The surface this binder covers belongs to a SnoaL-like domain-containing protein from an unclassified member of the Rhodospirillaceae. It combines a helical face, where charged and polar side chains mix with nonpolar ones, and a neighboring stretch of β-strands. The binder is a 118-residue nanobody.

Target sequence: MVSAEQNRKIVEDAVAKWQLGNPEAFYQILDENVNWTVIGTTEVSGTYTSRQDFIDDAVRKIGKRIDGQVTPKIVDIITEGDRLVFRWDGSGKMADGTPYHNRYSWAMTFKDGKVVEGTAYLDTALVDRLMELPSG

Starting nanobody: QVQLVESGGGLVQPGGSLRLSCVDSRSIFSLYGMNWYRQAPGKERELVAALTSSGSAFYADSVKGRFTISRDNAKNTVYLQMRDLKPEDTAVYYCNLLILRNRDDEPWGQGTQVTVSS

Predicted structure:
């Protein structure tokens, strides 16, 4: 289906820009009113009902504890219809110098070239450890 | 197993051009994006160009406008056309794609040396 190929291209293009130092290119593929769920019971876990809430209350909080950025490597992209599973490994350095290596599976639903719903699966124990660091 | 072989490096004067090649003989070549990295002595490996599986190309600011990544699927080859080369482009250049079921390692080839000096 043409839309599945376009959704893969959207994710791949955004990841390439992220890898080159522009992670915001990826968050702009989320619809303004996306429903985004981070699994688990960590400080940043829960369901966000807008892109900006997800950025402010999850992405930014994690980012304050990372030196530089978390850089993605695509493991796999699996598509069926409007659904897409983006599997990726994230690498970075915590603010205290400790390596940050997490493994993600982001299950997403697209509509009209934007992500309208998604669930982030990840190592939540690592996120809990990261959130123990001061926010700088 | 995918085997990626880089070639086309050499010694060139500032302002010169080189075209690097990365060949993968496996039939799954066209299913993956291909990236070019470089590593100068004493520095970390850095991404300089990315070509997605859909054909989109992206570049680091340090090489934008001078380097062009492209692919010839009939030859299972990815190219990095480098123009207006500068001494700071001196490095070993590597291509890579993610093809391993085991995600512990991303194998690197031996790379191809590019040296820009008068």
């Amino acid at each position: 289906m043409v839309s599945a190929e376009q959704n893969r291209k959207i994710v791949e293009d955004a990841v390439a820009k992220w890898q080159l130092g522009n992670p915001e290119a990826f968050y702009q593929i989320l619809d303004e009113n996306v429903n985004w769920t981070v699994i688990g019971t960590t400080e940043v876990s829960g369901t966000y009902t807008s892109r900006q809430d997800f950025i402010d209350d999850a992405v930014r909080k994690i980012g304050k504890r990372i030196d530089g950025q978390v850089t993605p490597k695509i493991v796999d992209i699996i598509t069926e219809g409007d659904r897409l599973v983006f599997r990726w490994d994230g690498s970075g350095k915590m603010a205290d110098g400790t390596p940050y290596h997490n493994r993600y599976s982001w299950a997403m639903t697209f509509k009209d070239g934007k992500v309208v719903e998604g669930t982030a699966y990840l190592d939540t124990a690592l996120v809990d450890r990261l959130m123990e660091l001061p926010s700088g | 197993q995918v085997q990626l072989v880089e070639s086309g490096g050499g010694l060139v004067q500032p302002g010169g051009s080189l075209r690097l090649s990365c060949v993968d003989s496996r039939s799954i070549f066209s299913l993956y994006g291909m990236n070019w990295y470089r590593q100068a002595p004493g520095k970390e490996r850095e991404l300089v160009a990315a070509l997605t599986s859909s054909g989109s190309a992206f570049y680091a600011d340090s090489v934008k406008g001078r380097f062009t990544i492209s692919r010839d699927n009939a030859k299972n080859t990815v190219y990095l056309q480098m123009r207006d080369l500068k001494p700071e482009d001196t490095a070993v250049y590597y291509c890579n794609l993610l093809i391993l079921r085991n995600r512990d390692d991303e194998p690197w080839g031996q790379g191809t040396q590019v040296t820009v000096s008068s």

None of these nanobodies has been made or assayed, so structures and outcomes alike are predictions. Numbering runs sequentially along each chain and follows no antibody scheme.

At the start, the binder's CDR2 lies along target helix residues K9, E12, D13, A16 and K17, and its framework L47 meets target Q19 and L20. CDR3 reaches the strands around target K73, I74 and V75. Each mutant is built from, and compared with, the best design so far, called the parent.

## Mutant 1: T52M

The T52M mutant shows greatly reduced predicted binding. In the parent, T52 of CDR2 rests against target E12; with methionine, the binder has no reliable placement. A plausible inference is that the longer side chain does not fit so close to the helix.

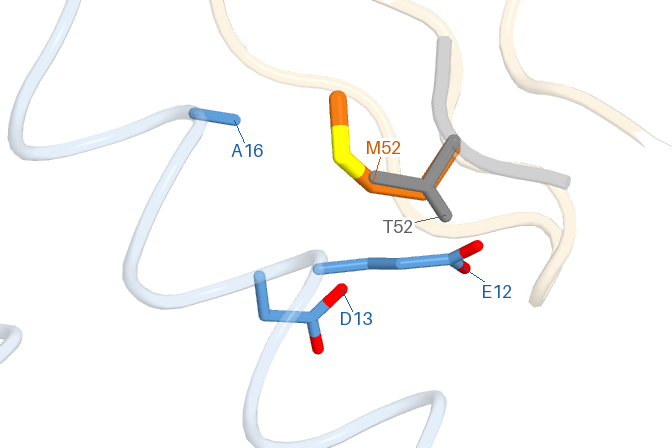
T52M laid onto the parent's pose, with the old side chain gray, the new one orange and target E12, D13 and A16 blue. Each close-up shows one of several predicted models, with close polar atoms joined by dashes; the text counts only contacts that most of the models share.

## Mutant 2: F58D

As far as predicted binding goes, F58D is highly detrimental. The CDR2 phenylalanine lies across target D13, A16 and K17, whereas the mutant yields no convincing complex. Aspartate probably sacrifices that nonpolar packing while bringing a negative charge near target D13.

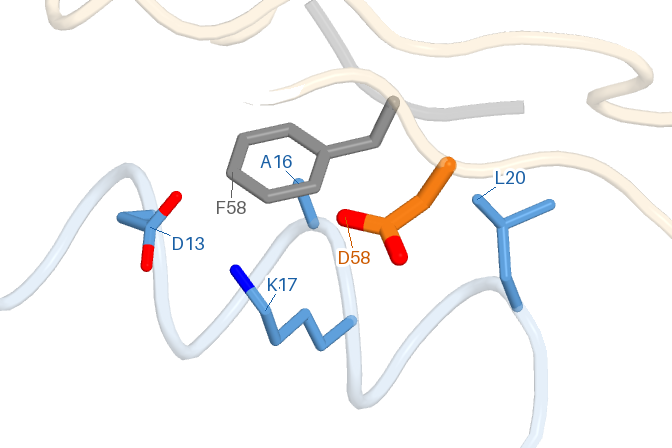
F58D beside target D13, A16, K17 and L20.

## Mutant 3: R103H

Carrying R103H, the nanobody is predicted to bind more strongly than the parent. In CDR3, binder R103 touches target V75 and forms a salt bridge with D89, but sits near the target's own R103. Histidine fits against target V75, D89 and R103 and hydrogen-bonds to R87 and D89.

Nearby, binder I99 gains contact with target I74, while binder L100 meets target K73 and makes a backbone-to-backbone hydrogen bond with I74. Less charge repulsion and a better-seated loop may both help in this particular parent. R103H is carried forward.

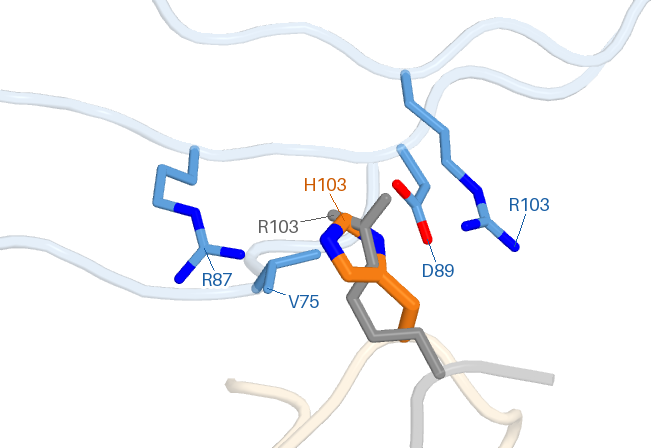
Binder mutation R103H among target V75, R87, D89 and R103.

## Mutant 4: I28L/L31R

I28L/L31R is expected to raise affinity for the target. Neither CDR1 position makes a lasting target contact before or after, so the contacts do not explain the gain, and neither mutation can be credited alone. Both join R103H in the parent.

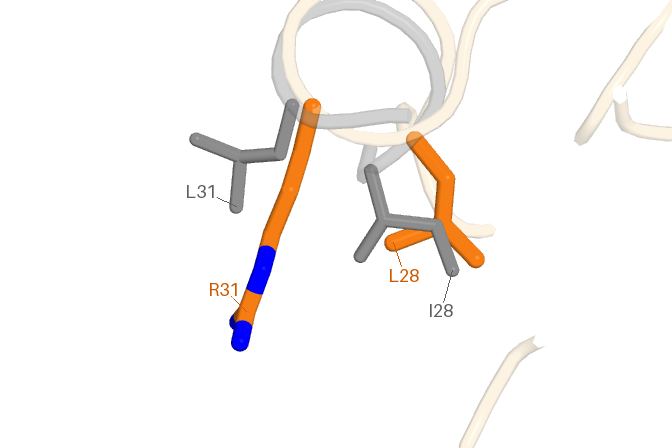
I28L and L31R, with no target residue near enough to draw.

## Mutant 5: L98I

The L98I mutant shows reduced binding in the model. L98 of CDR3 only grazes target E12, A16, Q19 and I74, and isoleucine keeps just the light touch on I74. Binder N35 loses its hydrogen bond to target Q19, although binder S54 gains a backbone hydrogen bond to target E12. Branching nearer the backbone seems to shorten the reach toward the helix.

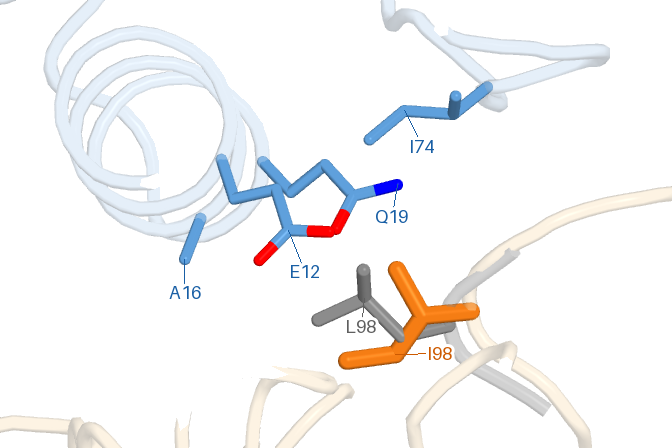
L98I beside target E12, A16, Q19 and I74.

## Mutant 6: F58K

For computed binding, F58K is very damaging. The ring that covers target D13, A16 and K17 is gone, and no dependable binding arrangement emerges. Since either charge fares badly here, the loss of phenylalanine's packing is the likely common cause.

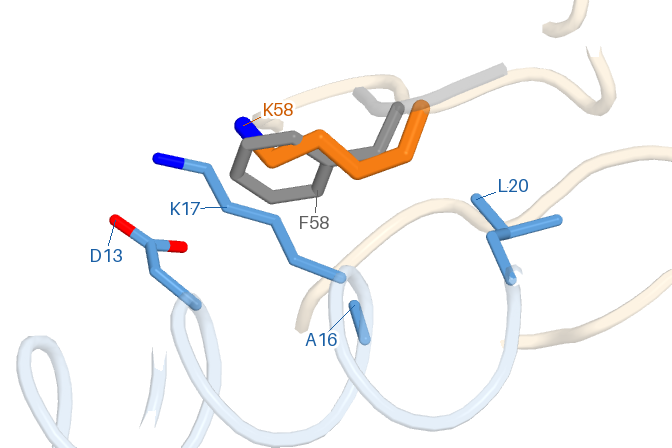
F58K with target D13, A16, K17 and L20.

## Mutant 7: T52S/Y59E

With T52S/Y59E, the nanobody is predicted to be a far weaker binder than the parent. Before mutation, binder T52 contacts target E12 and binder Y59 brushes target L20; afterward, the complex cannot be modelled with confidence. Serine removes a methyl group and glutamate replaces a ring with a charge, and either or both could be responsible.

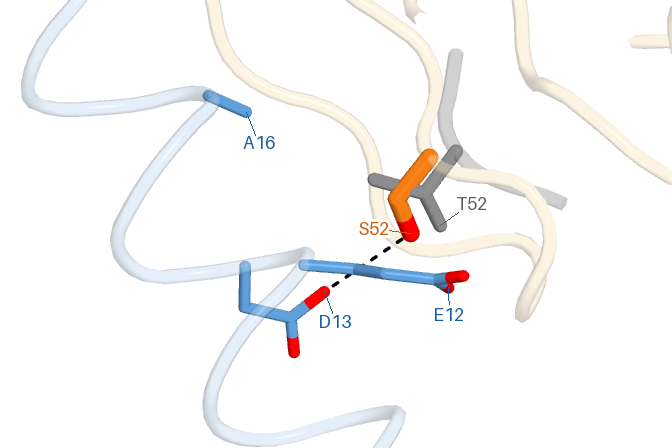
T52S near target E12, D13 and A16.

## Mutant 8: L98F

L98F in the binder is expected to increase affinity. Where leucine only skims the surface, phenylalanine packs against target E12, A16, Q19 and I74 and also reaches V15. The larger, flat side chain appears to fill the space between helix and strand. L98F is kept, making the parent I28L/L31R/L98F/R103H.

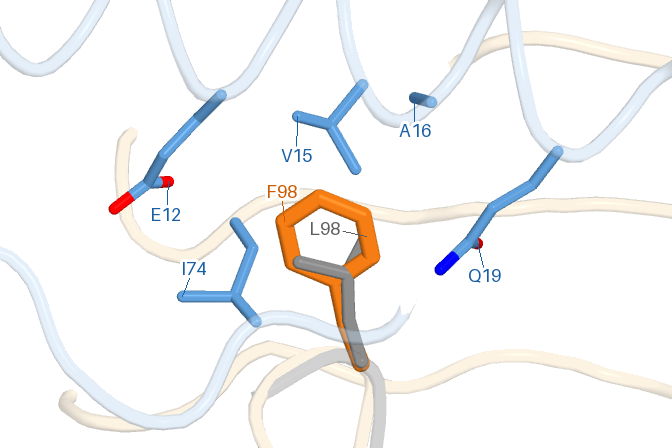
L98F among target E12, V15, A16, Q19 and I74.

## Mutant 9: F98P

The F98P mutant shows sharply reduced predicted binding. The ring's packing gives way to faint contact with target Q19, K73 and I74. Binder N35 loses its hydrogen bond to target Q19, and binder S53 its backbone hydrogen bond to target E12, though binder L100 now meets target D89. Proline probably leaves the space unfilled and may also distort the backbone.

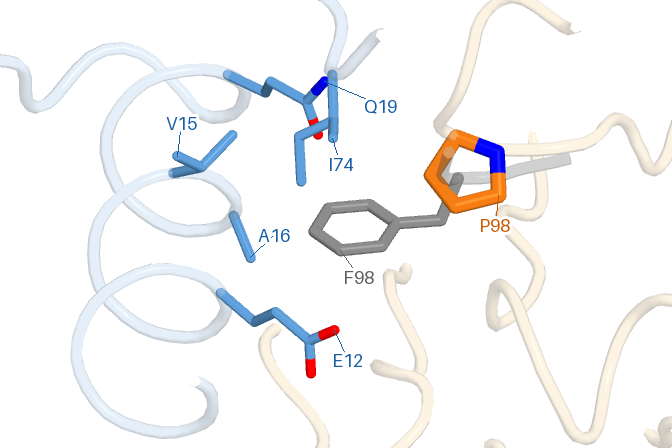
F98P with target E12, V15, A16, Q19 and I74.

## Mutant 10: T52V

As far as modelled binding goes, T52V is neutral. Valine sits against target E12 just as threonine does. Binder S56 gains a hydrogen bond to target K9, and binder L100 loses contact with target V75. The two side chains have nearly the same shape, suggesting that compact branching matters more than the hydroxyl. The parent keeps T52.

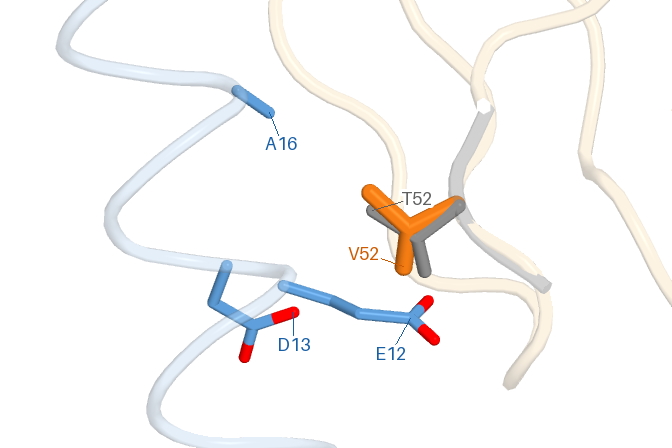
T52V near target E12, D13 and A16.

## Mutant 11: H103Y

Carrying H103Y, the nanobody is predicted to bind about as well as the parent. In this parent, H103 touches target V75 and hydrogen-bonds to R87. Tyrosine drops that bond but lies against target V75, D89 and R103, while binder D105 loses its salt bridge to target K73. Added packing may offset the polar losses, and H103 stays.

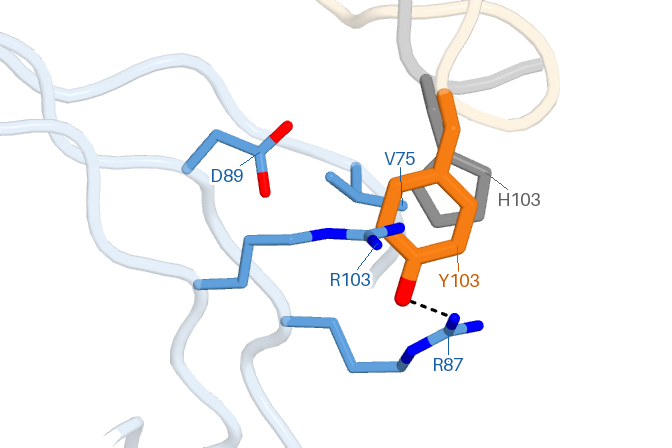
H103Y among target V75, R87, D89 and R103.

## Mutant 12: I99S

I99S is expected to leave affinity intact. Serine maintains the contact with target I74, which suggests that bulk is unnecessary here. Hydrogen bonds appear from binder S54 to target E12 and from the backbone of binder L97 to target K73, while binder D105 loses its salt bridge to K73. The mutation is not kept.

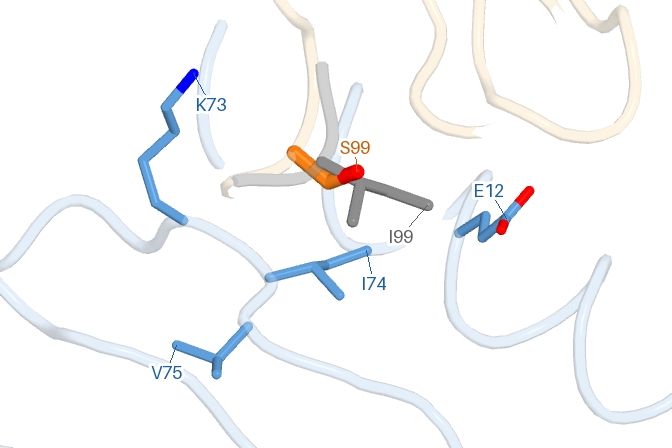
I99S beside target E12, K73, I74 and V75.

## Mutant 13: S54Q/F98N

The S54Q/F98N mutant shows much weaker computed binding. Glutamine preserves serine's contact with target K9, but asparagine trades the ring's broad packing for glancing contact with target Q19 and I74. Binder N35 also loses its hydrogen bond to Q19. The contacts point toward position 98, although the paired mutations prevent a firm assignment.

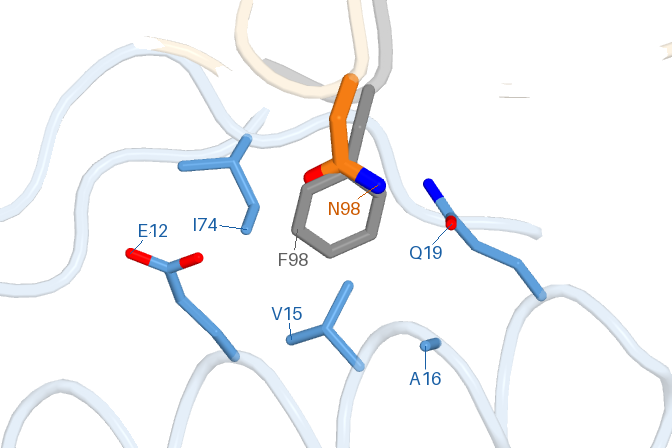
F98N with target E12, V15, A16, Q19 and I74.

## Mutant 14: F58Q

In terms of predicted binding, F58Q is detrimental. Glutamine still lies against target A16 and K17 but no longer D13, and a new hydrogen bond from binder S56 to target K9 does not make up the difference. A neutral, flexible side chain apparently replaces only part of the ring's surface.

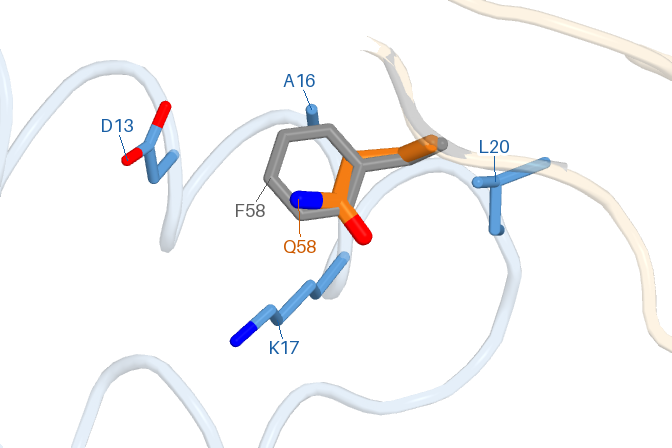
F58Q beside target D13, A16, K17 and L20.

## Mutant 15: N35D

With N35D, the nanobody is modelled as a weaker binder than the parent. This CDR1 residue exchanges its hydrogen bond to target Q19 for a salt bridge with target K73. That lysine gains a hydrogen bond to the backbone of binder L97 but loses its pairing with binder D105, and binder F98 loses contact with target V15. The new salt bridge may merely replace an existing one, at the expense of helix contacts.

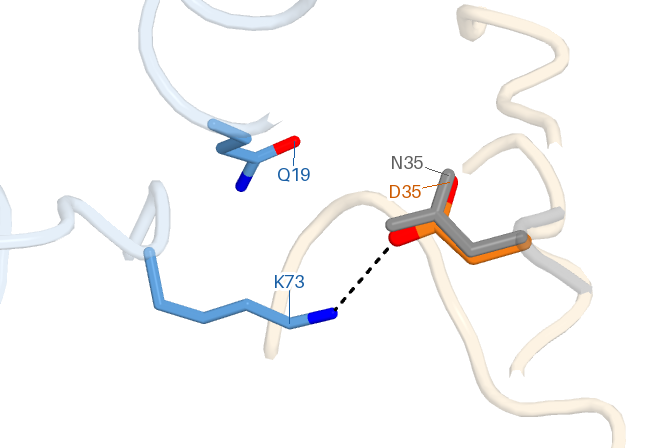
N35D with target Q19 and K73.

## Mutant 16: H103R

H103R in the binder is expected to leave affinity about the same. The restored arginine lacks histidine's contacts with target V75 and R87 and again approaches the like-charged target R103. The contacts do not explain why this is tolerated. Histidine's earlier advantage may depend on the rest of the binder, which has since changed. The parent retains H103.

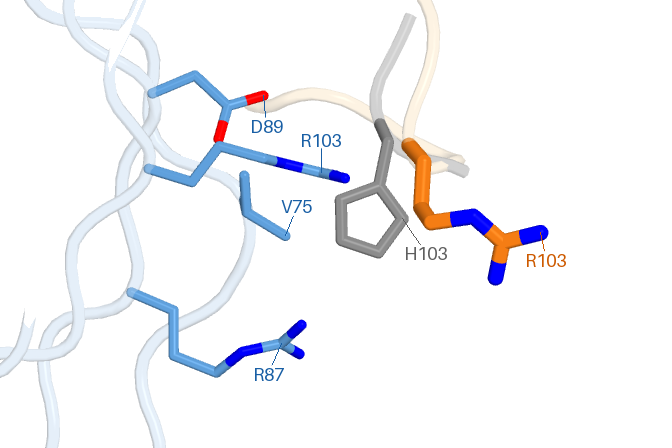
Binder mutation H103R among target V75, R87, D89 and R103.

## Mutant 17: F58W

The F58W mutant shows a large drop in predicted binding. Phenylalanine fits over target D13, A16 and K17, but with tryptophan the binder's position becomes uncertain. Aromatic character alone seems insufficient, and the larger ring may crowd the helix.

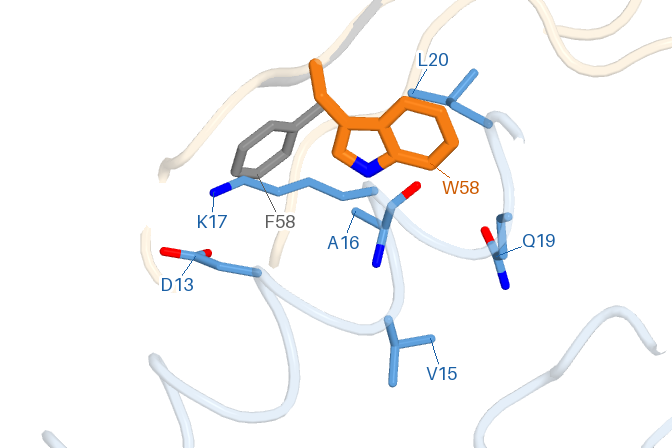
F58W laid onto the parent's pose, with target D13, V15, A16, K17, Q19 and L20.

## Mutant 18: M34V/H103Y

As far as computed binding goes, M34V/H103Y is neutral. Position 34 in CDR1 has no persistent target contact with either side chain. Tyrosine keeps histidine's contact with target V75 but not its hydrogen bond to R87, again suggesting that this bond is dispensable. Neither mutation is carried forward.

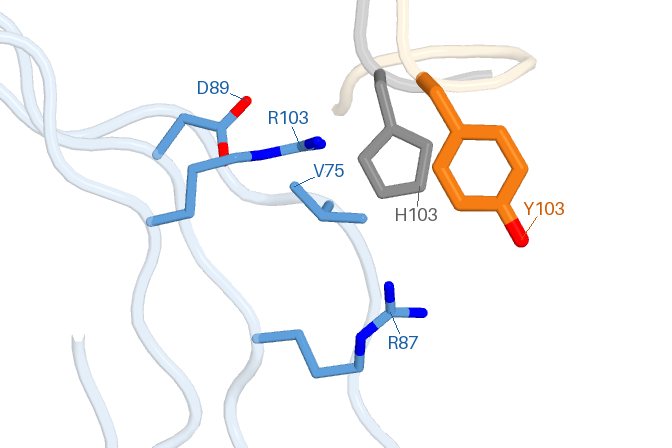
H103Y beside target V75, R87, D89 and R103.

## What this target wants from a binder

The best design overall is mutant 8, I28L/L31R/L98F/R103H. It has a confidently modelled interface and is predicted to bind far better than the starting nanobody.

Final sequence: QVQLVESGGGLVQPGGSLRLSCVDSRSLFSRYGMNWYRQAPGKERELVAALTSSGSAFYADSVKGRFTISRDNAKNTVYLQMRDLKPEDTAVYYCNLFILRNHDDEPWGQGTQVTVSS

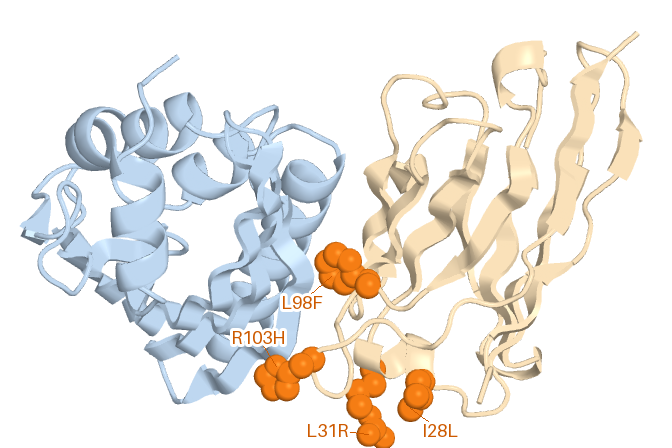
The whole final complex, with the target pale blue, the binder pale orange and side chains that differ from the start as orange spheres.

The predictions favor close shape matching along the target helix. Binder position 98 does best with phenylalanine, which spans from the helix to target I74. Position 58 also prefers phenylalanine, over target D13, A16 and K17, and position 52 suits a compact, branched threonine or valine beside target E12. Around these, small neutral polar residues supply hydrogen bonds: binder N35, S53 and S56 to target Q19, E12 and D13, respectively.

On the strands, binder L100 pairs its backbone with target I74, and nearby side chains appear more forgiving. Position 99 accepts serine, and position 103 accepts histidine, tyrosine or arginine in the final background. I28L/L31R is favored as a pair, without an evident contact to explain it.

The predictions argue against charged, polar or oversized side chains at 58, smaller residues or proline at 98, a long side chain at 52 and aspartate at 35. On this surface, a new hydrogen bond or salt bridge is a poor trade when it costs packing against the helix.